# A helical minibinder against a bacterial response regulator domain

A phenylalanine projects from one helix of this target, a bacterial response regulatory domain-containing protein, with methionines nearby and a tyrosine one turn along. A 77-residue minibinder was set against this surface. All structures and outcomes described here were computed, and none was measured.

Target sequence: MAAERIFIVEDDVDMVEALRLPLEAHGYRVFQAGSAREALGRIGEVNPDLIILDVMMESDTAGFQMAYQLRNPASDAPYAPYSRVPIMMLTAIGSVKRMKFSPETDGEFLPVDAYLEKPIRPEMLLERVAALLKKGERA

Starting binder: SKMTAKEIIFEAMALIMRLLLRIDKAMIKAKKKDPKKYEREKKLKKKVQDILNEVESADSEDVEELEKILEKVKALQ

Computed backbone of the complex, before any changes:
Amino acid sequence: MAAERIFIVEDDVDMVEALRLPLEAHGYRVFQAGSAREALGRIGEVNPDLIILDVMMESDTAGFQMAYQLRNPASDAPYAPYSRVPIMMLTAIGSVKRMKFSPETDGEFLPVDAYLEKPIRPEMLLERVAALLKKGERA
Amino acid sequence: SKMTAKEIIFEAMALIMRLLLRIDKAMIKAKKKDPKKYEREKKLKKKVQDILNEVESADSEDVEELEKILEKVKALQ
């Protein structure tokens, strides 16, 4: 059976390593891109089962715009085949729940399915990834 | 109680993307069935895209400017 394919979109190489090591140790196949543009250009090659996306990388808006492009509801949208791939966002914004933009409370109105607060805790990472992959199988 | 610049940008971007997705869905439904609604939604999308450009162009540390942009987005909700 093929390992699930995790696509990390993050410009901080130390952060990518912090994610990749526990994911690979758990049997996932890990791909990475350092920008939203690179990720969108390679998404067909990667064919991911889950995307881990830093919404505020290279610019404060690039990750959000990538998530929006992936979730475009038009059937002829450029990334339509990937519109249901689970997206977990990485954030340093510890007050996301206070601002009521958490996918747990506003899921249908946000372009992402879950978040993971930096700094990354391996056990939380693995728990969230497993939950999202299970959810994506049923979609 | 004061939001940081990054928190304001995060909230503004989340609201903008939520609104754009809702508009896109509405335009798809209206395209053949309600041309006037389609055009109203298209006009609203342009307005939201202009606000997105404001976020991208703003000084990322100017809390007052960013708060004004956030208020514009909230007014369209």
């Amino acid at each position: 059976m093929a390992a699930e394919r995790i696509f990390i979109v993050e410009d901080d190489v130390d952060m990518v390593e912090a994610l990749r090591l526990p994911l690979e140790a758990h049997g996932y196949r890990v791909f990475q891109a350092g920008s939203a543009r690179e990720a969108l250009g390679r998404i067909g090659e990667v064919n991911p089962d889950l995307i881990i996306l830093d919404v505020m990388m290279e610019s404060d808006t690039a990750g959000f715009q990538m998530a929006y492009q992936l979730r475009n509801p038009a059937s002829d949208a450029p990334y339509a085949p990937y519109s249901r791939v689970p997206i977990m966002m990485l954030t340093a914004i510890g007050s996301v729940k206070r601002m009521k933009f958490s996918p747990e409370t506003d899921g249908e109105f946000l372009p992402v399915d879950a978040y993971l607060e930096k700094p990354i805790r391996p056990e939380m990472l693995l728990e969230r990834v497993a939950a999202l992959l299970k959810k994506g199988e049923r979609a | 109680s004061k939001m940081t610049a990054k928190e304001i940008i995060f909230e503004a971007m989340a609201l903008i993307m939520r609104l754009l997705l809702r508009i896109d869905k509405a335009m798809i439904k209206a395209k053949k069935k309600d041309p006037k609604k389609y055009e109203r939604e298209k006009k609203l999308k342009k307005k939201v895209q202009d606000i997105l450009n404001e976020v991208e162009s703003a000084d990322s540390e100017d809390v007052e400017e960013l708060e004004k942009i956030l208020e514009k987005v909230k007014a369209l909700q």

The binder's first helix crossed the site. Its Phe10 sat among the target's Val55, Met56, Phe64 and Met89, while its Leu21 and Asp24 met the target's Tyr68. Every mutation below was made in the binder, on the running best, and lay in the first helix unless placed elsewhere.

## The length of the first helix

Glu11 to Tyr, Arg18 to Trp, Lys25 to Tyr and, in the second helix, Lys45 to Ile likely made a poorer binder than the starting design. Trp18 traded the target's Phe109 for Ser102, Leu110 and Pro111, and the tyrosines reached its Lys100 and Glu108, while Ile45 made no lasting contact. These mostly added contacts did not explain the decline.

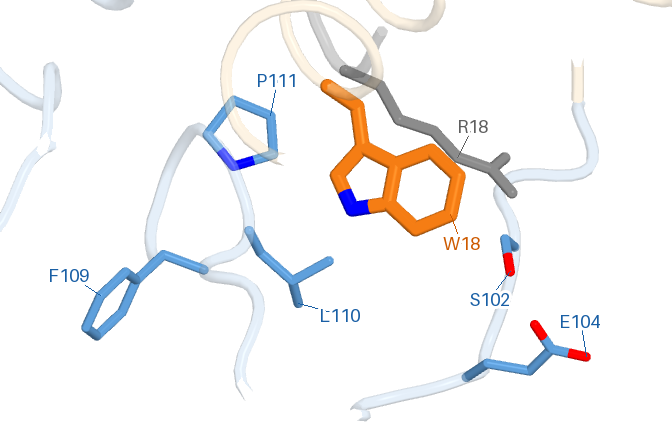
Arg18 to Trp near the target's Phe109, Leu110 and Pro111, with the old side chain gray, the new one orange and target residues blue. Here and below, any dashes link polar atoms that lie close in one sampled model; only those that persist from model to model count as bonds in the text.

With Glu7 to Thr, Leu21 to Phe, Asp24 to Trp and second-helix Leu52 to Asp, predicted binding fell sharply. The variant could not be placed reliably on the target. Glu7 and Asp24 had been hydrogen-bonded to the target's Ser95 and Tyr68, so lost bonds or crowding by the new rings may have contributed.

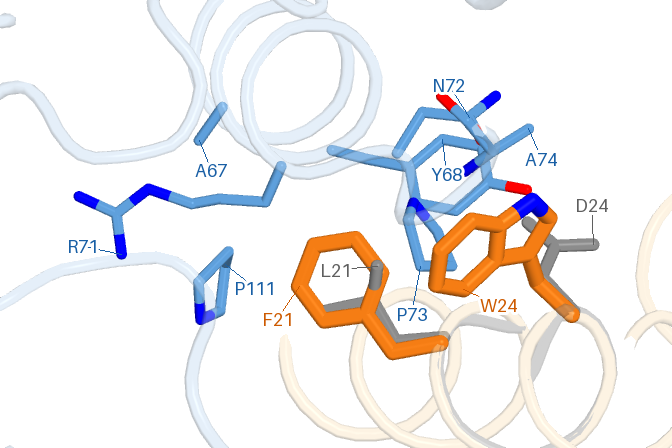
Leu21 to Phe and Asp24 to Trp, laid onto the earlier pose beside the target's Tyr68, Arg71 and Pro73.

## The hydrophobic patch around the target's Phe64

The model suggested that Glu11 to Ala, Ala14 to Val and Met17 to Leu left affinity about where it was. Ala11 rested against the target's Met99, Val14 reached Phe64, and Leu17 exchanged Gln65 for Pro111. The added nonpolar contact brought no net benefit, and the starting design was retained.

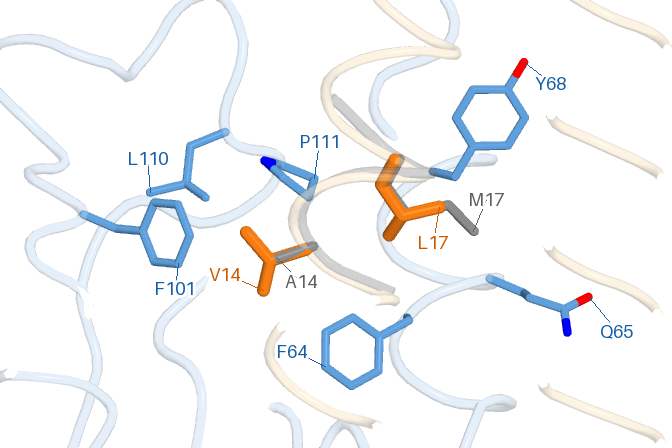
Ala14 to Val and Met17 to Leu near the target's Phe64, Tyr68, Phe101 and Pro111.

Under Ala14 to Met alone, predicted affinity moved upward, giving a new running best. Alanine had touched only the target's Phe101, whereas methionine also reached Phe64 and Met89. Its long, flexible side chain probably filled hydrophobic space that a methyl group had left empty.

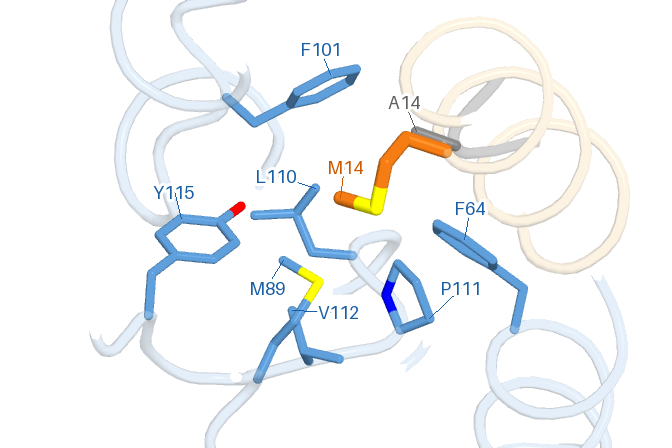
Ala14 to Met among the target's Phe64, Met89 and Phe101.

Phe10 to Leu, Leu21 to Val, Arg22 to Leu and second-helix Val55 to Ser probably gave a much worse binder. Leu10 kept the target's Phe64 but lost several neighbours, including Val55, Met89 and Val96, and Val21 withdrew from Tyr68 and Arg71. Shrinking both hydrophobic side chains may have loosened the fit.

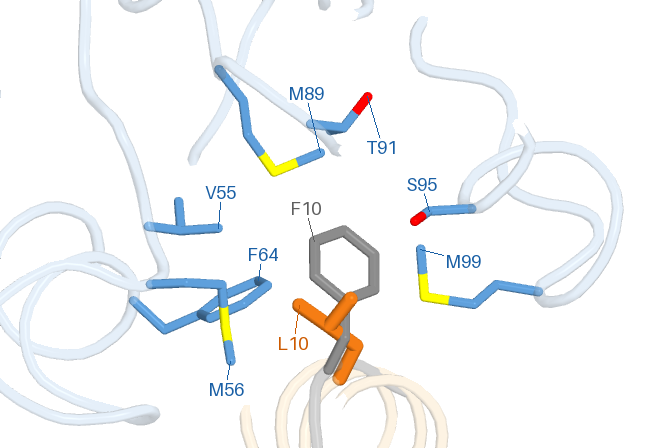
Phe10 to Leu beside the target's Val55, Met56, Phe64 and Met89.

## Polar edges and the nonpolar centre

The variant with Glu11 to Asp, Met13 to Leu, Leu15 to Ile and Asp24 to Ser was predicted to be a weaker binder. Asp11 gained a salt bridge to the target's Arg98, but Ile15 let go of Phe101. Ser24 still hydrogen-bonded to the target's Tyr68 without lying against it, suggesting that the bond was only part of aspartate's contribution.

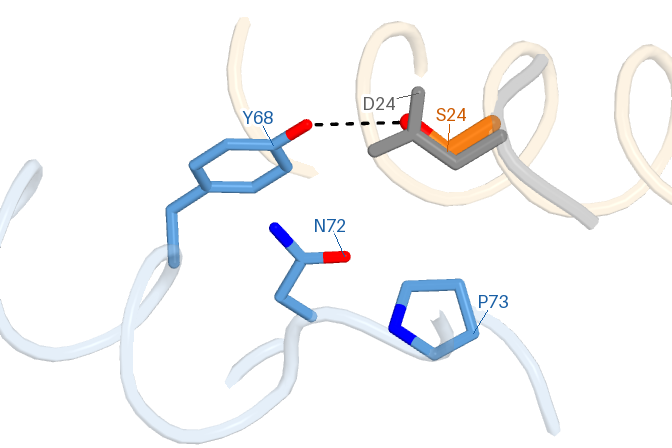
Asp24 to Ser near the target's Tyr68, Asn72 and Pro73.

Lys6 to Trp, Met14 to Ile and Ile28 to Thr likely produced a poorer binder than the running best. Trp6 found new nonpolar neighbours but gave up the salt bridge to the target's Asp60. The shorter, branched Ile14 missed the target's Met89, and Thr28 lost Pro73. Any of these losses could have outweighed the tryptophan's gains.

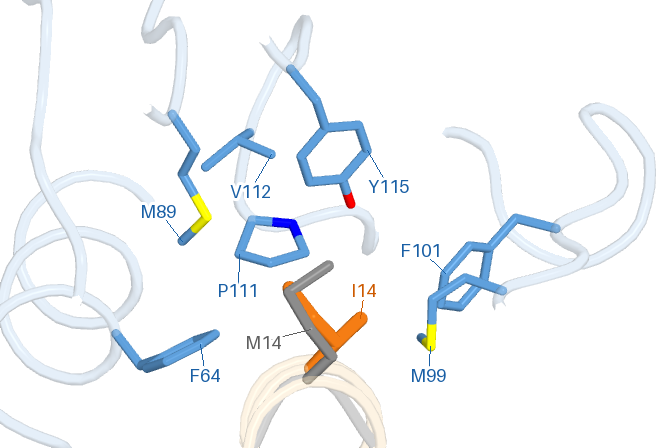
Met14 to Ile among the target's Phe64, Met89, Met99 and Phe101.

Modelled binding stayed flat with Phe10 to Val, Glu11 to Tyr, Arg18 to Phe and Leu20 to Met, which were not kept. Val10 held only the target's Met56 and Phe64, while Phe18 gained Phe101 at the price of a salt bridge to Asp106. The new aromatic residues may have compensated, but this combination evidently tolerated losing the ring at position 10.

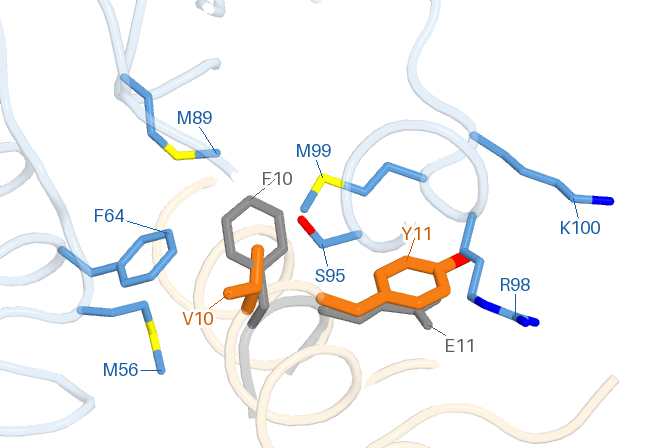
Phe10 to Val and Glu11 to Tyr near the target's Met56, Phe64 and Met99.

## The target's Tyr68 and the loops nearby

The model suggested that Leu15 to Tyr, Ile16 to Trp, Lys25 to Arg and second-helix Lys46 to Gly raised affinity, and all four entered the running best. Where Ile16 had made no regular contact, the broad ring of Trp16 lay against the target's Gln65 and Tyr68. Tyr15 stayed with the target's Phe101, Arg25 preserved a salt bridge to Glu108, and Gly46 was outside the interface. Tryptophan was a plausible source of the gain, though it was never tested alone.

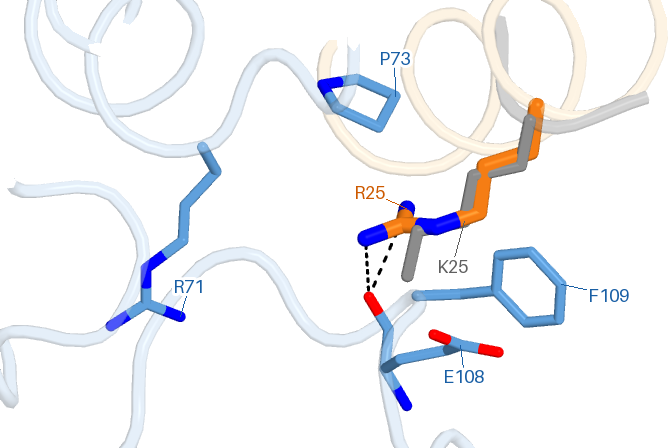
Lys25 to Arg beside the target's Pro73, Glu108 and Phe109.

Under Arg25 to Asn, predicted affinity hardly moved, and arginine stayed. The short, neutral asparagine still touched the target's Phe109 but lost Pro73 and the salt bridge to Glu108. That ion pair apparently added little, as is common where water competes for charged groups.

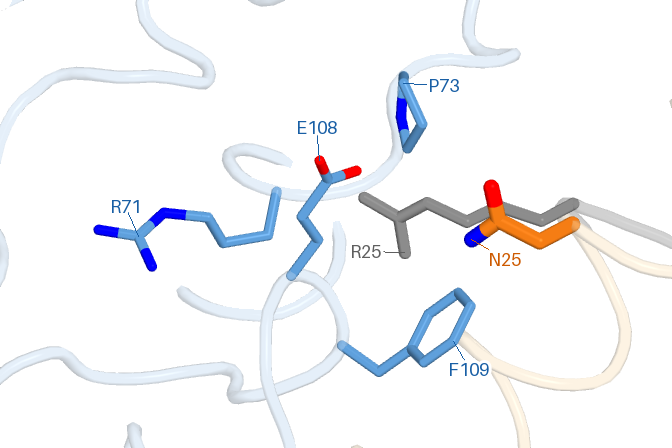
Arg25 to Asn near the target's Pro73, Glu108 and Phe109.

Phe10 to Ile, Asp24 to Phe and second-helix Leu52 to Thr probably yielded a far worse binder. Ile10 lost the target's Val55, Met89, Thr91 and Met99. Phe24, unable to offer a side-chain hydrogen bond, left the target's Tyr68 for the loop around Pro73, while Thr52 kept leucine's partners. Two separate regions were thus disturbed at once.

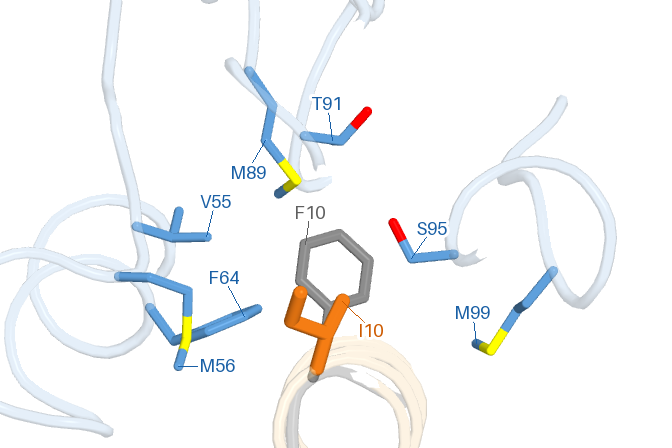
Phe10 to Ile beside the target's Val55, Phe64, Met89 and Thr91.

The variant carrying Leu21 to Val, Asp24 to Asn, Arg25 to Lys and Leu52 to Met in the second helix was computed to be a much weaker binder. Val21 again fell short of the target's Tyr68 and Arg71, and Asn24 retained only its hydrogen bond to Tyr68. Lys25 lost a salt bridge that had already appeared dispensable, so thinner packing around the tyrosine seemed the likelier cause.

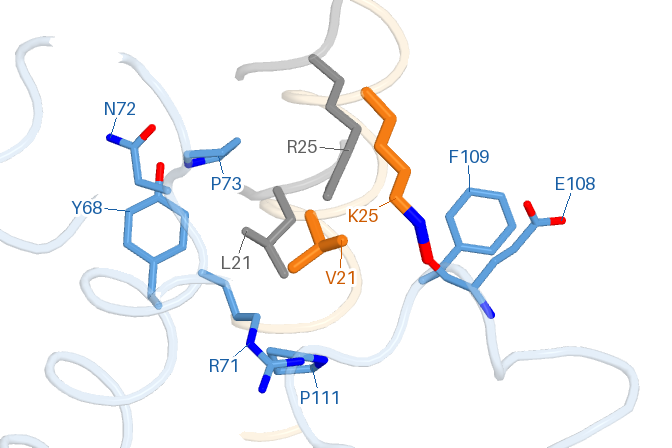
Leu21 to Val and Arg25 to Lys near the target's Tyr68, Arg71 and Glu108.

## The rim at the target's Asp60 and Thr61

Met13 to Phe, Arg22 to Trp and second-helix Glu56 to His likely made a far poorer binder. His56 lacked glutamate's hydrogen bonds to the target's Thr61 and Gln65. Phe13 and Trp22 kept their predecessors' partners, yet the binder's Trp16 came away from the target's Gln65 and Tyr68, perhaps displaced by the rigid ring at position 13.

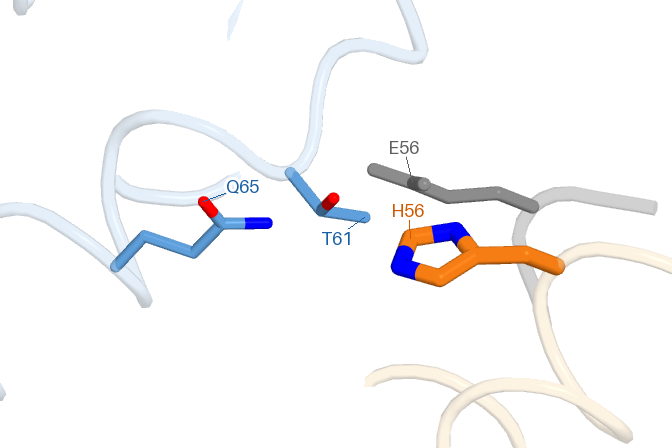
Glu56 to His beside the target's Thr61 and Gln65.

Predicted binding dropped steeply with Lys6 to Met, Met13 to Phe, Leu20 to Phe and Ile28 to Phe. No trustworthy complex emerged, so the new contacts could not be read. Methionine removed the charge that had paired with the target's Asp60, and the rings may have been too bulky against its Phe64, Tyr68 and Pro73.

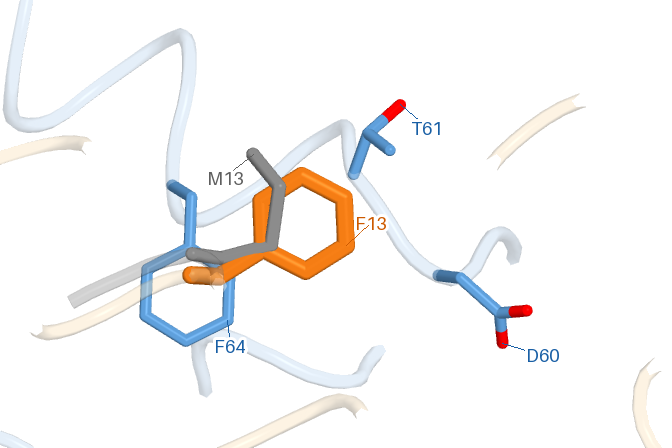
Met13 to Phe near the target's Asp60, Thr61 and Phe64.

## The middle of the helix and its flanks

The model suggested that Ile9 to Met, Met14 to Ser, Leu21 to Phe and, in a loop, Ser60 to Ala lowered affinity. Small, polar Ser14 only grazed the patch that methionine had filled, consistent with the earlier gain there. Met9 also lost the target's Met56, and Phe21 exchanged Tyr68 for Leu110.

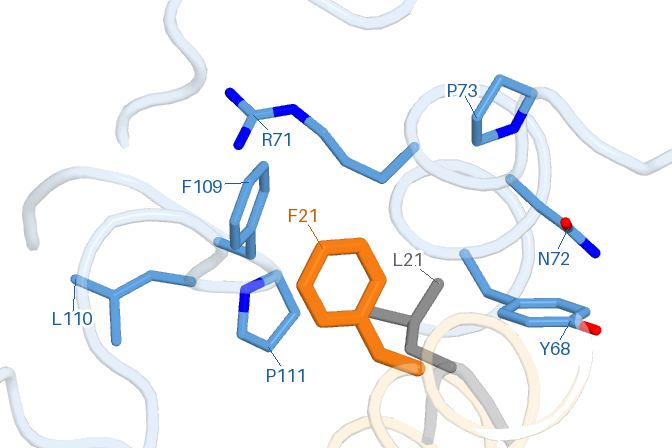
Leu21 to Phe among the target's Tyr68, Arg71, Leu110 and Pro111.

Under Met3 to Leu, in the segment before the first helix, computed affinity was essentially unchanged, and methionine remained. Met3 had leaned against the target's Arg98, which leucine scarcely reached. This peripheral contact appeared to matter little.

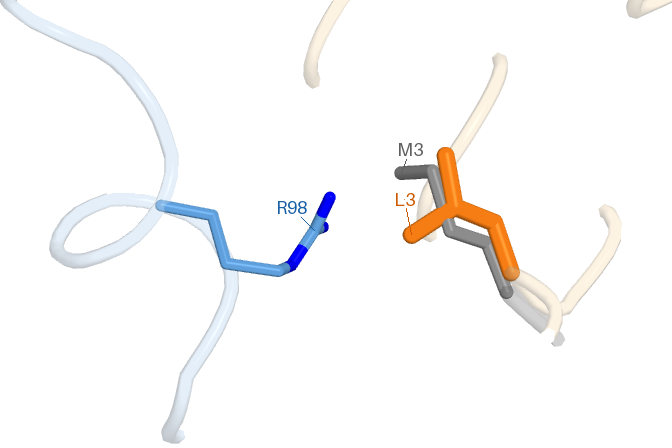
Met3 to Leu beside the target's Arg98.

Met17 to Leu, Ile23 to Ala and the loop mutation Ser60 to Lys probably gave a better binder, which became the running best. Leu17 kept the target's Pro111 and traded Phe64 for Ala67 and Tyr68, while the binder's Trp16 now reached Phe64. Ala23 was away from the interface, and Lys60 only brushed the target's Asp60. Leu17 had appeared earlier in a neutral variant, so any benefit may have depended on its new neighbours, Met14 and Trp16.

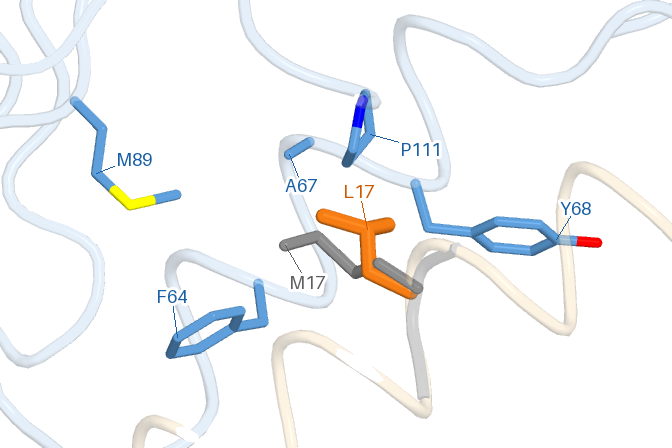
Met17 to Leu among the target's Phe64, Ala67, Tyr68 and Pro111.

The variant with Phe10 to Asp, Arg25 to Phe and Ile28 to Phe was predicted to be a far weaker binder. Asp10 retained only the target's Phe64, and a carboxylate would be costly to bury in such nonpolar surroundings. Phe25 added the target's Phe109, but Phe28 lost its hold on Pro73.

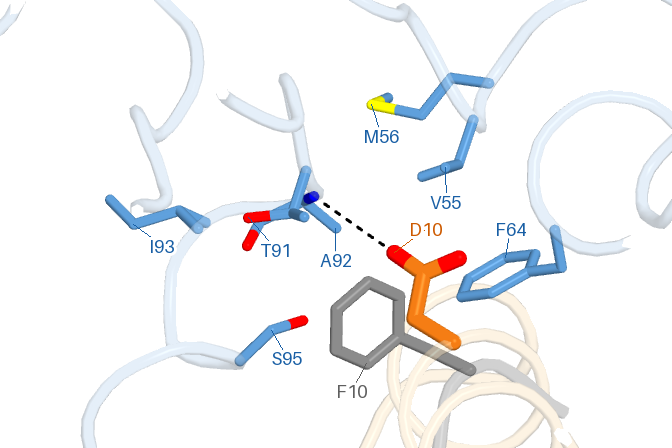
Phe10 to Asp near the target's Val55, Met56, Phe64 and Ile93.

## What the target asks of a binder

The best design overall carried Met14, Tyr15, Trp16, Leu17, Ala23, Arg25, Gly46 and Lys60 in place of the starting residues. It was predicted to bind far better than the starting design, with a confidently modelled interface.

Final binder: SKMTAKEIIFEAMMYWLRLLLRADRAMIKAKKKDPKKYEREKKLKGKVQDILNEVESADKEDVEELEKILEKVKALQ

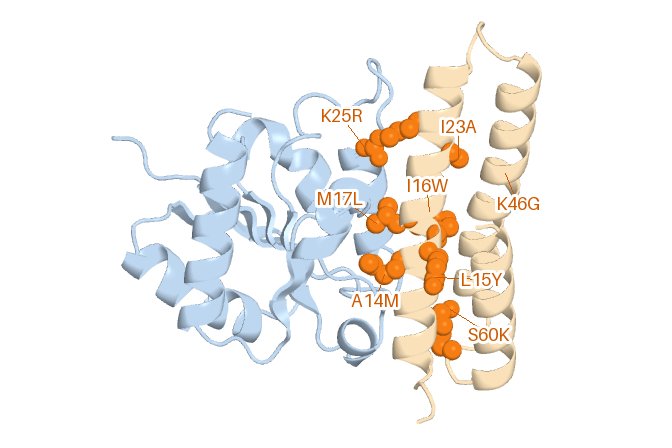
The final complex, with the target pale blue, the binder pale orange and side chains that differ from the start as orange spheres.

The predictions favored close hydrophobic packing around the target's Phe64 and Tyr68. The clearest evidence, from a single mutation, supported a long, flexible nonpolar side chain at binder position 14, reaching the target's Met89. Phenylalanine suited position 10, although valine was tolerated in one combination. Around the target's Tyr68, the favored design placed tryptophan at 16, leucines at 17, 20 and 21, and an aspartate at 24 that both hydrogen-bonded and packed.

At the rim, the predictions leaned toward keeping the binder's Lys6 opposite the target's Asp60, and its Glu56 bonded to the target's Thr61 and Gln65. Positions 3 and 25 each accepted a substitution that shed contacts. The predictions disfavored variants with a charge at 10, isoleucine or serine replacing Met14, phenylalanine at 13 or 28, or any tested replacement of Leu21 or Asp24. Those mutations always came with others, so their individual costs remained inferences.